# Designing a minibinder for the copper chaperone PCu(A)C

The starting design was a 94-residue minibinder set against the copper chaperone PCu(A)C from Alphaproteobacteria. All structures and effects described here are a model's predictions, plausible but untested by experiment.

Target sequence: MRRLFALCLVTATLAACQQAELGANDAWVRLPAVTGRPGAAYLTIRGGSEPTTLVAVSSPAAIRTELHEMKQEGGMMTMAPRRDVAVPAGQTVELKPGGIHVMLYDISPSVRAGSAVPLKLSFADGRVLEVSAKVKAAGDAD

Starting binder: MKAEDLKKKLGEKASIIMIMEDDNGPSVILSYKYKGEDYYFEVWYNKKKGTVYVLALINPFDPVAAKPLGEDFDEDEKKIAELIKKAAEELVNQ

Here is the predicted structure of the unmutated complex.
């Protein structure tokens, strides 16, 4: 009786301490095949307990970045800039090939495939996340 | 270089997939049907250098995913890339 009651209390407190937290994972960067062309960054964002909005992704490895989206219109795909990316509470949002991605302009020539670079994620509510992105060559598999 | 004009020069085997513009010049991603297979290329004109680049793509949904210039192209890719490059060069030299 007393031991069963104590076990229930422990499990309840552990569940109560777990909250969804805003996070990011699986970040990677593809270097361009031609020096001077932009590269691309991809990642997964995990929504926290409240909705938020990604407003920028930056890196010290690139002079300028932009959020872009690939769209399919009339059998043709286009790539257009985006201002932001909505991140609903508790939901995963993927920035991936064929969808929303980060264009990286003027990537430092010191960045090599097989290395890692930081990505800084800035959110409308003022939060900032930093993640390490694996660097791939233009010809590497996804 | 306009994607529609490039399509006209290449004919019915070519299909435009994506059009991009950046500070360095226009870029067009297309497919080219050859021997029953679809091949994917990016055609990019660098205005500063006056040079047309034709890149063989690994993944048409990732325009950065390309083979190194002039390396690892198979025989069919080389033939198609030369044809595309000539067509694009004619357009930019007008």
């Amino acid at each position: 009786m007393r031991r069963l009651f104590a076990l229930c209390l422990v499990t309840a407190t552990l569940a109560a301490c777990q909250q969804a937290e805003l996070g990011a994972n699986d970040a990677w960067v593809r270097l361009p095949a031609v020096t001077g062309r932009p590269g691309a960054a991809y990642l997964t964002i995990r929504g926290g307990s409240e909705p938020t909005t990604l407003v920028a992704v930056s890196s010290p490895a690139a002079i300028r970045t932009e959020l872009h989206e690939m769209k399919q219109e009339g059998g043709m795909m286009t790539m257009a800039p985006r201002r932001d990316v909505a991140v609903p509470a508790g939901q995963t949002v993927e920035l991936k090939p064929g969808g929303i991605h980060v264009m990286l302009y003027d990537i430092s020539p010191s960045v090599r495939a097989g290395s890692a670079v930081p990505l800084k994620l800035s959110f409308a509510d003022g939060r900032v996340l930093e993640v390490s992105a694996k660097v791939k060559a233009a010809g590497d598999a996804d | 270089m306009k994607a529609e004009d490039l399509k006209k020069k290449l004919g019915e085997k070519a299909s435009i997939i994506m059009i991009m513009e950046d500070d360095n010049g226009p870029s067009v991603i297309l497919s080219y049907k050859y021997k029953g297979e679809d091949y994917y290329f990016e055609v990019w004109y660098n205005k500063k250098k006056g040079t047309v680049y034709v890149l063989a793509l690994i993944n048409p949904f990732d325009p950065v995913a390309a083979k190194p210039l002039g390396e690892d192209f198979d025989e069919d890719e080389k033939k198609i890339a030369e044809l595309i490059k000539k067509a694009a060069e004619e357009l930019v030299n007008q």

The binder's first strand lay along the target's methionine-rich stretch, Met76 to Met79. Its Asp22 and Glu42 formed salt bridges with target Arg37, while Trp44, Tyr53 and Leu55 gathered around target Val34. A binder loop, residues 58 to 69, reached target Arg30, Gly39 and Ala138 to Asp142.

Each candidate edited the incumbent, the best binder so far, and was compared with it.

## 1. Trp44 to Phe

Trp44, on the binder's third strand, rested against target Val34 and Arg37. Changing it to Phe was predicted to be harmless, with no real gain, so the incumbent stayed. Phe kept both partners, suggesting that a smaller aromatic ring sufficed.

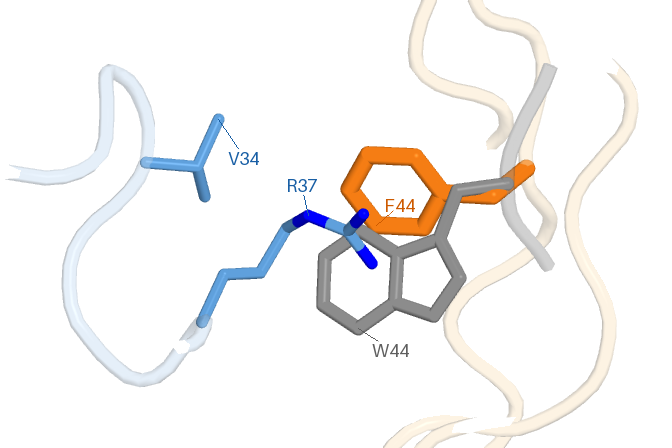
Trp44 to Phe beside target Val34 and Arg37, with the old side chain gray, the new one orange and target residues blue. Each close-up shows one of several predicted models, with close polar atoms joined by dashes; the description keeps to bonds found in a majority of the models.

## 2. Asp22 to Glu, Glu42 to Met, Lys67 to Gly

Asp22 and Glu42 both paired with target Arg37, and Lys67 grazed target Ala33. Together the edits were predicted to be harmful and were dropped. The model could not place this candidate reliably. Losing Glu42's charge may have mattered, but that edit was not isolated.

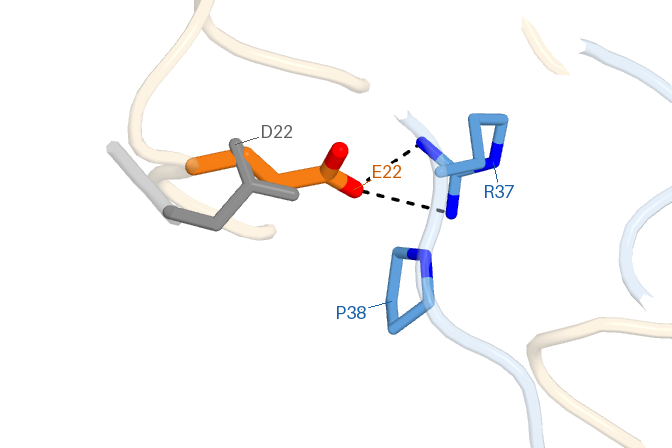
Asp22 to Glu near target Arg37 and Pro38.

## 3. Ala65 to Val

Ala65, in the binder's loop, sat against target Arg30. Valine was predicted to be severely damaging, and no dependable binding arrangement emerged. Valine branches at its first side-chain carbon, so it may have crowded the site or strained the loop.

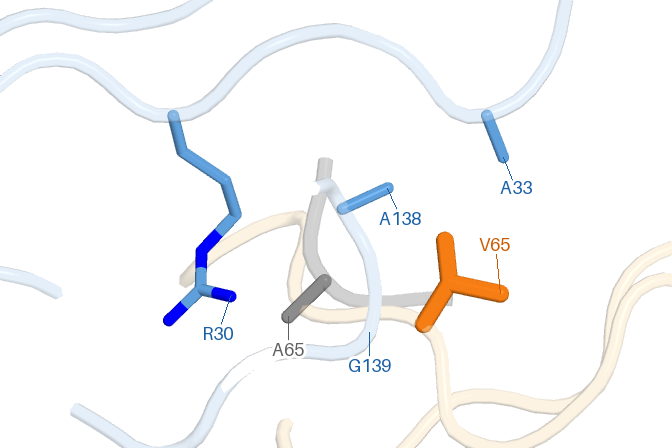
Ala65 to Val, overlaid on the earlier design's pose, near target Arg30, Ala33, Ala138 and Gly139.

## 4. Ile58 to Leu, Asp62 to His, Ala65 to Ile

Ile58 touched target Gly139, and Ala65 touched Arg30. Asp62 formed a salt bridge with target Arg30, hydrogen-bonded to Tyr42 and lay against Pro97, though near the like-charged Asp142. The combination was predicted to be very harmful, leaving the binder's placement uncertain. Removing the acid and branching position 65 were both plausible causes.

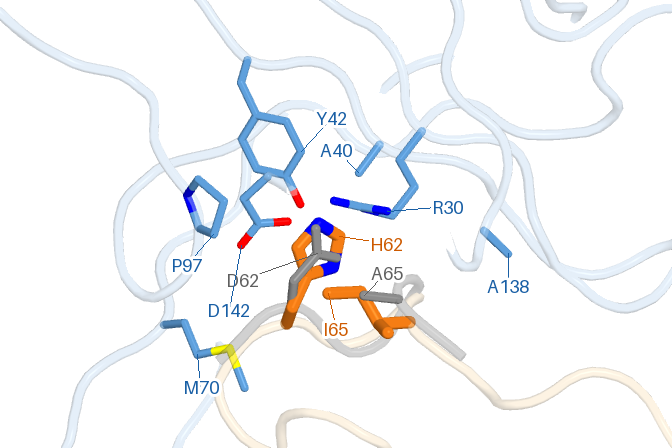
Asp62 to His and Ala65 to Ile among target residues including Arg30, Tyr42, Pro97 and Asp142.

## 5. Ile19 to Val

Ile19, on the first strand, leaned on target Met76. The shorter valine was predicted to be tolerated but did not displace the incumbent. It made no lasting target contact, although binder Met18 and Pro63 now reached target Met79, perhaps compensating.

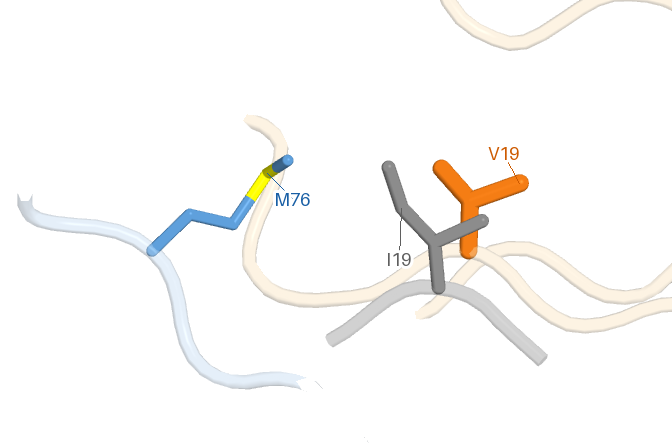
Ile19 to Val beside target Met76.

## 6. Val64 to Phe

The loop residue Val64 lay against target Arg30 and Gly39. Phenylalanine was predicted to be advantageous, and this candidate became the incumbent.

The ring left Arg30 and reached target Gly39, Ala40, Met79, His101 and Met103, while binder Met18 also met Met79. A broad aromatic side chain probably filled a largely nonpolar hollow that valine was too short to occupy.

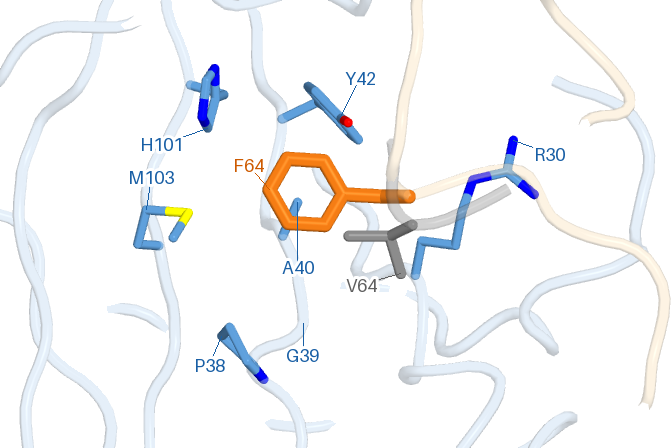
Val64 to Phe among target residues including Gly39, Ala40, His101 and Met103.

## 7. Asp22 to Phe, Trp44 to Phe, Pro60 to Leu

In the new incumbent, Asp22 only brushed target Arg37 and Pro38, Trp44 rested on Val34 and Arg37, and Pro60 skimmed Met77. The set was predicted to be helpful, and all three edits were carried forward.

Phe22 covered target Arg37, Pro38 and Met103, Phe44 added Gly36, and Leu60 had no consistent partner. Binder Asp23, Asn24 and Asn46 gained contacts with target Tyr105, Gly36 and Thr35 respectively, while some packing on Met77 and a backbone bond to Gly139 disappeared. Phe22's nonpolar packing was an appealing explanation, since Phe44 alone had earlier been neutral, but credit belonged to the set.

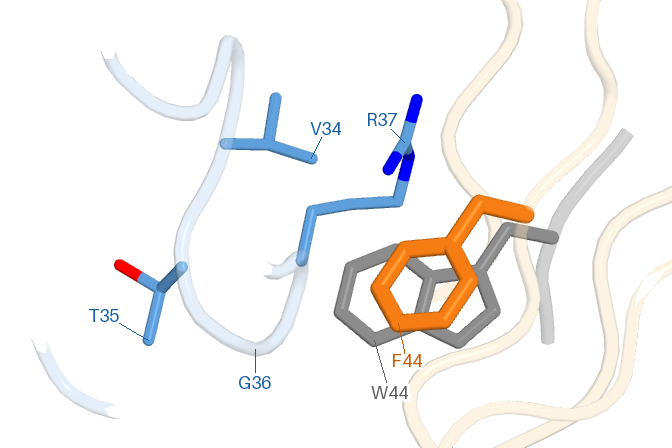
Trp44 to Phe alongside target Val34, Thr35, Gly36 and Arg37.

## 8. Ala65 to Asn

Ala65 still adjoined target Arg30. Asparagine was predicted to be harmless but no improvement, so alanine remained. Asn65 kept that contact and hydrogen-bonded to the backbone of target Gly139, while binder Asn59 lost its bond to target Asp142. Since asparagine is no smaller than valine overall, valine's trouble was probably its early branching.

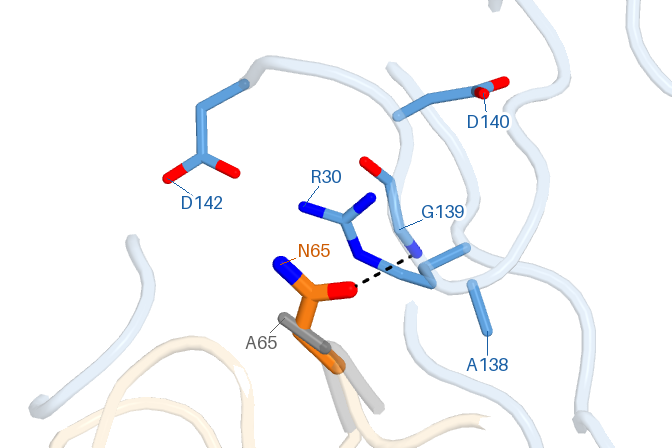
Ala65 to Asn near target Arg30 and Ala138, Gly139, Asp140 and Asp142.

## 9. Ile58 to Tyr, Asp62 to Val, Pro63 to Tyr

Ile58 met target Gly139, and Asp62 held Arg30 and Tyr42. Pro63 touched target Met70 and made a backbone hydrogen bond to Arg37. These edits were predicted to be highly damaging, and the model found no convincing complex. Losing both the acid and a shape-setting proline, while adding bulk, may have disrupted the loop.

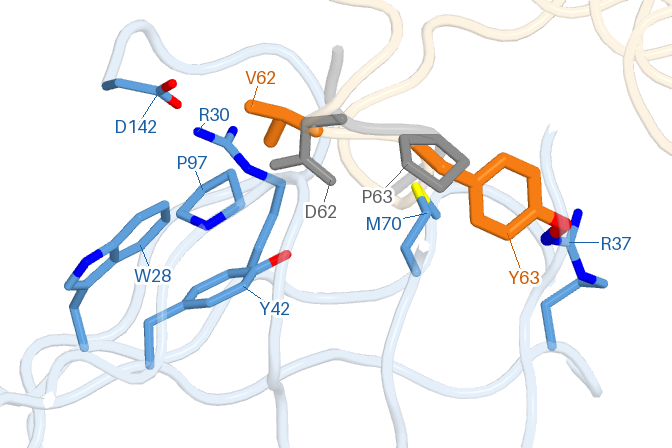
Asp62 to Val and Pro63 to Tyr near target residues including Arg30, Arg37, Tyr42 and Met70.

## 10. Met18 to Ala, Gly50 to Arg, Phe64 to Val

Met18 lay against target Met70 and Met77, Gly50 had no regular partner, and Phe64 occupied its hollow. The result was predicted to be harmful, and the incumbent stood. Ala18 kept only Met77, Arg50 engaged nothing steadily, and Val64 lost target Met79, His101 and Met103. Reduced nonpolar burial was the likely cost, consistent with candidate 6.

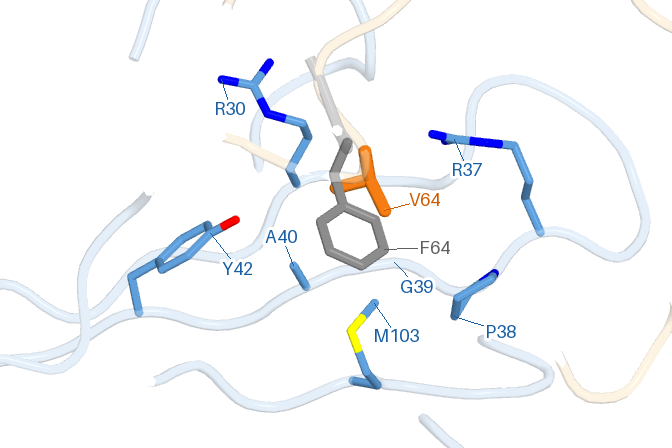
Phe64 to Val near target residues including Arg30, Arg37, Ala40 and Met103.

## 11. Ala66 to Thr

Ala66, in the loop, shared a backbone hydrogen bond with target Ala138. Threonine was predicted to be advantageous and joined the incumbent.

Thr66 lost that bond and only lightly touched target Ala33, Arg37, Ala138 and Gly139, so its own contacts did not explain the gain. The binder may have settled better overall: Ile16 met target Met76, Ile19 made a backbone bond with Met77, and Glu42 pressed against Arg37.

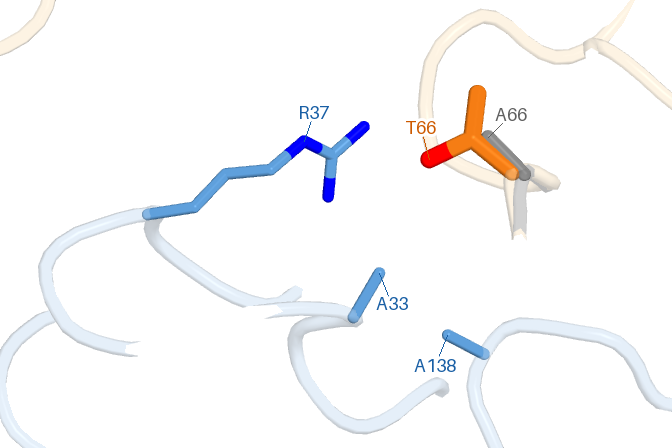
Ala66 to Thr near target Ala33, Arg37 and Ala138.

## 12. Asp23 to Asn, Glu42 to Met, Thr66 to Pro

Asp23 paired with target Arg64 and touched Tyr105, Glu42 paired with Arg37, and Thr66 made only glancing contacts. This candidate was predicted to be very harmful and had no trustworthy placement. It removed the charges behind both salt bridges and constrained the loop backbone, any of which could have contributed.

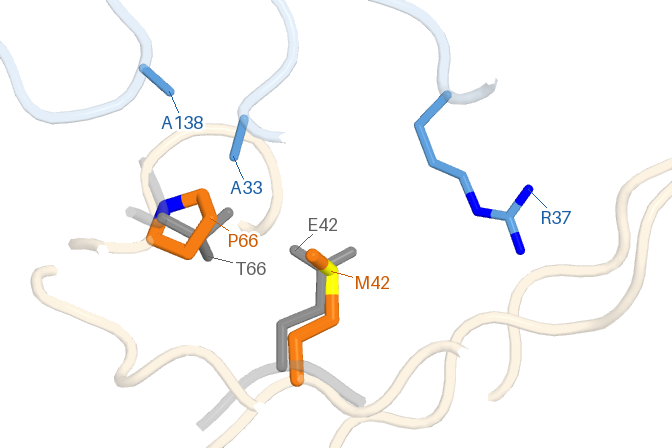
Thr66 to Pro and Glu42 to Met near target Ala33, Arg37 and Ala138.

## 13. Asn46 to Arg, Ile58 to Leu, Asn59 to Asp

Asn46 hydrogen-bonded to the backbone of target Thr35, Ile58 touched Gly139, and Asn59 hydrogen-bonded to Asp142. The trio was predicted to be damaging and was not kept. Arg46 and Leu58 preserved their predecessors' contacts, but Asp59 put a negative charge beside target Asp142, making repulsion a likely contributor. Binder Ile19 also lost its backbone bond to target Met77.

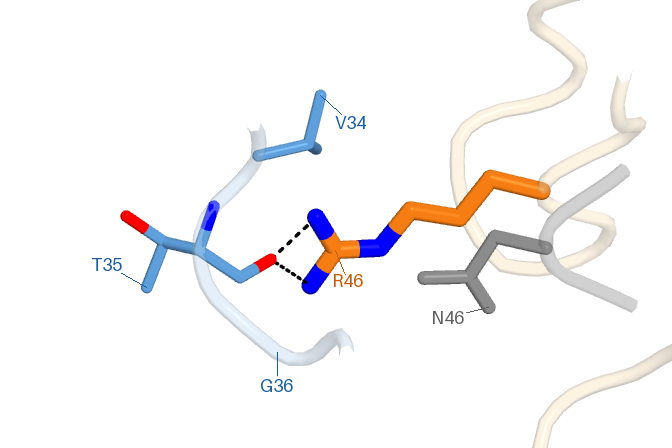
Asn46 to Arg beside target Val34, Thr35 and Gly36.

## 14. Phe22 to Gln, Phe44 to Leu, Phe64 to Ile

Phe22 covered target Arg37, Pro38 and Met103, Phe44 covered Val34, Gly36 and Arg37, and Phe64 filled the neighboring hollow. Replacing them together was predicted to be severely harmful, with no reliable docking. The flat rings probably fitted around the target's Arg37 loop in ways these substitutes could not.

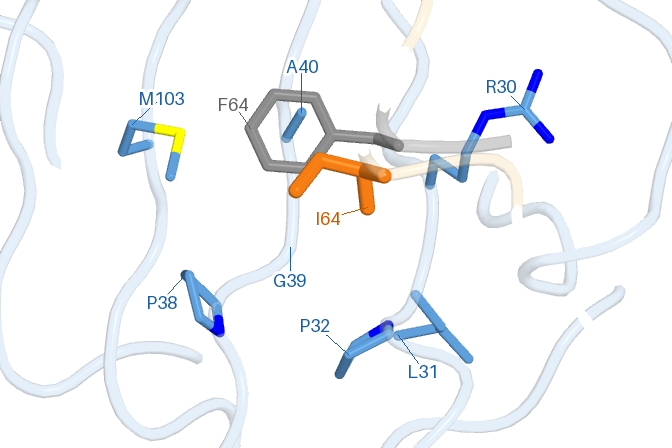
Phe64 to Ile near target residues including Pro38, Gly39, Ala40 and Met103.

## 15. Ile16 to Val, Leu55 to Ile, Phe64 to Ala

Ile16 touched target Met76, Leu55 touched Val34, and Phe64 reached across to His101 and Met103. A strongly damaging effect was predicted, so the incumbent held. Val16 lost Met76, Ile55 retained Val34, and Ala64 reached only target Arg30 and Gly39. The vacated hollow was probably the main loss.

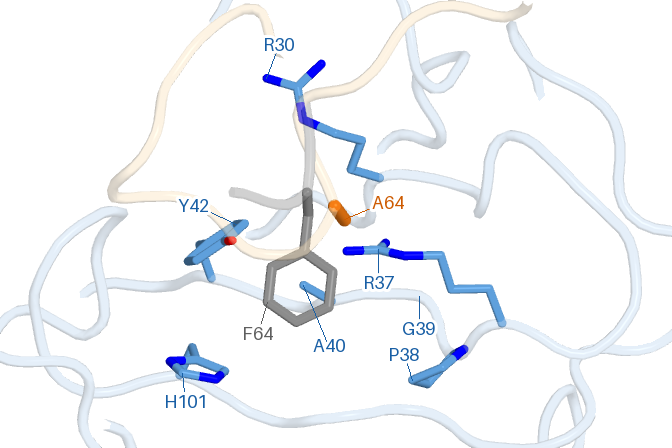
Phe64 to Ala near target residues including Arg30, Gly39, Ala40 and His101.

## 16. Ile17 to Val, Met18 to Glu, Ala65 to Arg

Ile17 made a backbone bond with target Met77, Met18 nestled among Met70, Met77, Thr78 and Met79, and Ala65 adjoined Arg30. The edits were predicted to be very harmful and were discarded.

Binder residues 17 and 19 lost their backbone bonds, and Glu18 kept only target Thr78. Arg65 bonded to the backbone of target Asp140 but sat near the positive Arg30. A charge among methionines and repulsion between arginines probably both hurt.

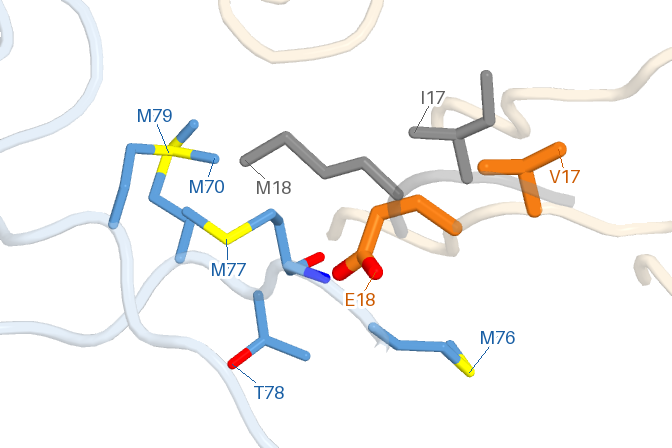
Met18 to Glu and Ile17 to Val beside target Met70 and Met76 to Met79.

## What this target wants from a binder

The best design was candidate 11, carrying Asp22 to Phe, Trp44 to Phe, Pro60 to Leu, Val64 to Phe and Ala66 to Thr. It was predicted to be far better than the start, with a confidently modelled interface.

Final binder: MKAEDLKKKLGEKASIIMIMEFDNGPSVILSYKYKGEDYYFEVFYNKKKGTVYVLALINLFDPFATKPLGEDFDEDEKKIAELIKKAAEELVNQ

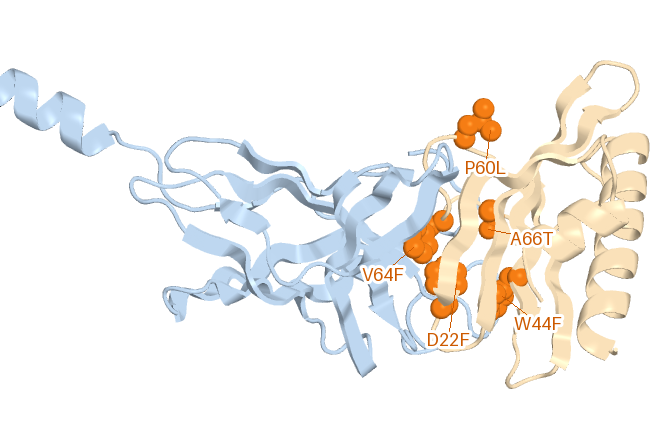
The final complex, with the target pale blue, the binder pale orange and side chains that differ from the start as orange spheres.

The predictions favored phenylalanine at binder position 64, reaching target Met79, His101 and Met103, and aromatic rings at 22 and 44 around target Arg37. They also favored a nonpolar first strand, notably Met18, with backbone bonds to target Met77. Threonine was preferred to alanine at 66, for unclear reasons.

On evidence from combined edits only, they favored keeping binder Asp23, Glu42 and Asp62 opposite target Arg64, Arg37 and Arg30 respectively, and a neutral Asn59 beside target Asp142. They weighed against shrinking position 64, early branching at 65, charge among the target's methionines, and like charges facing target Arg30 or Asp142.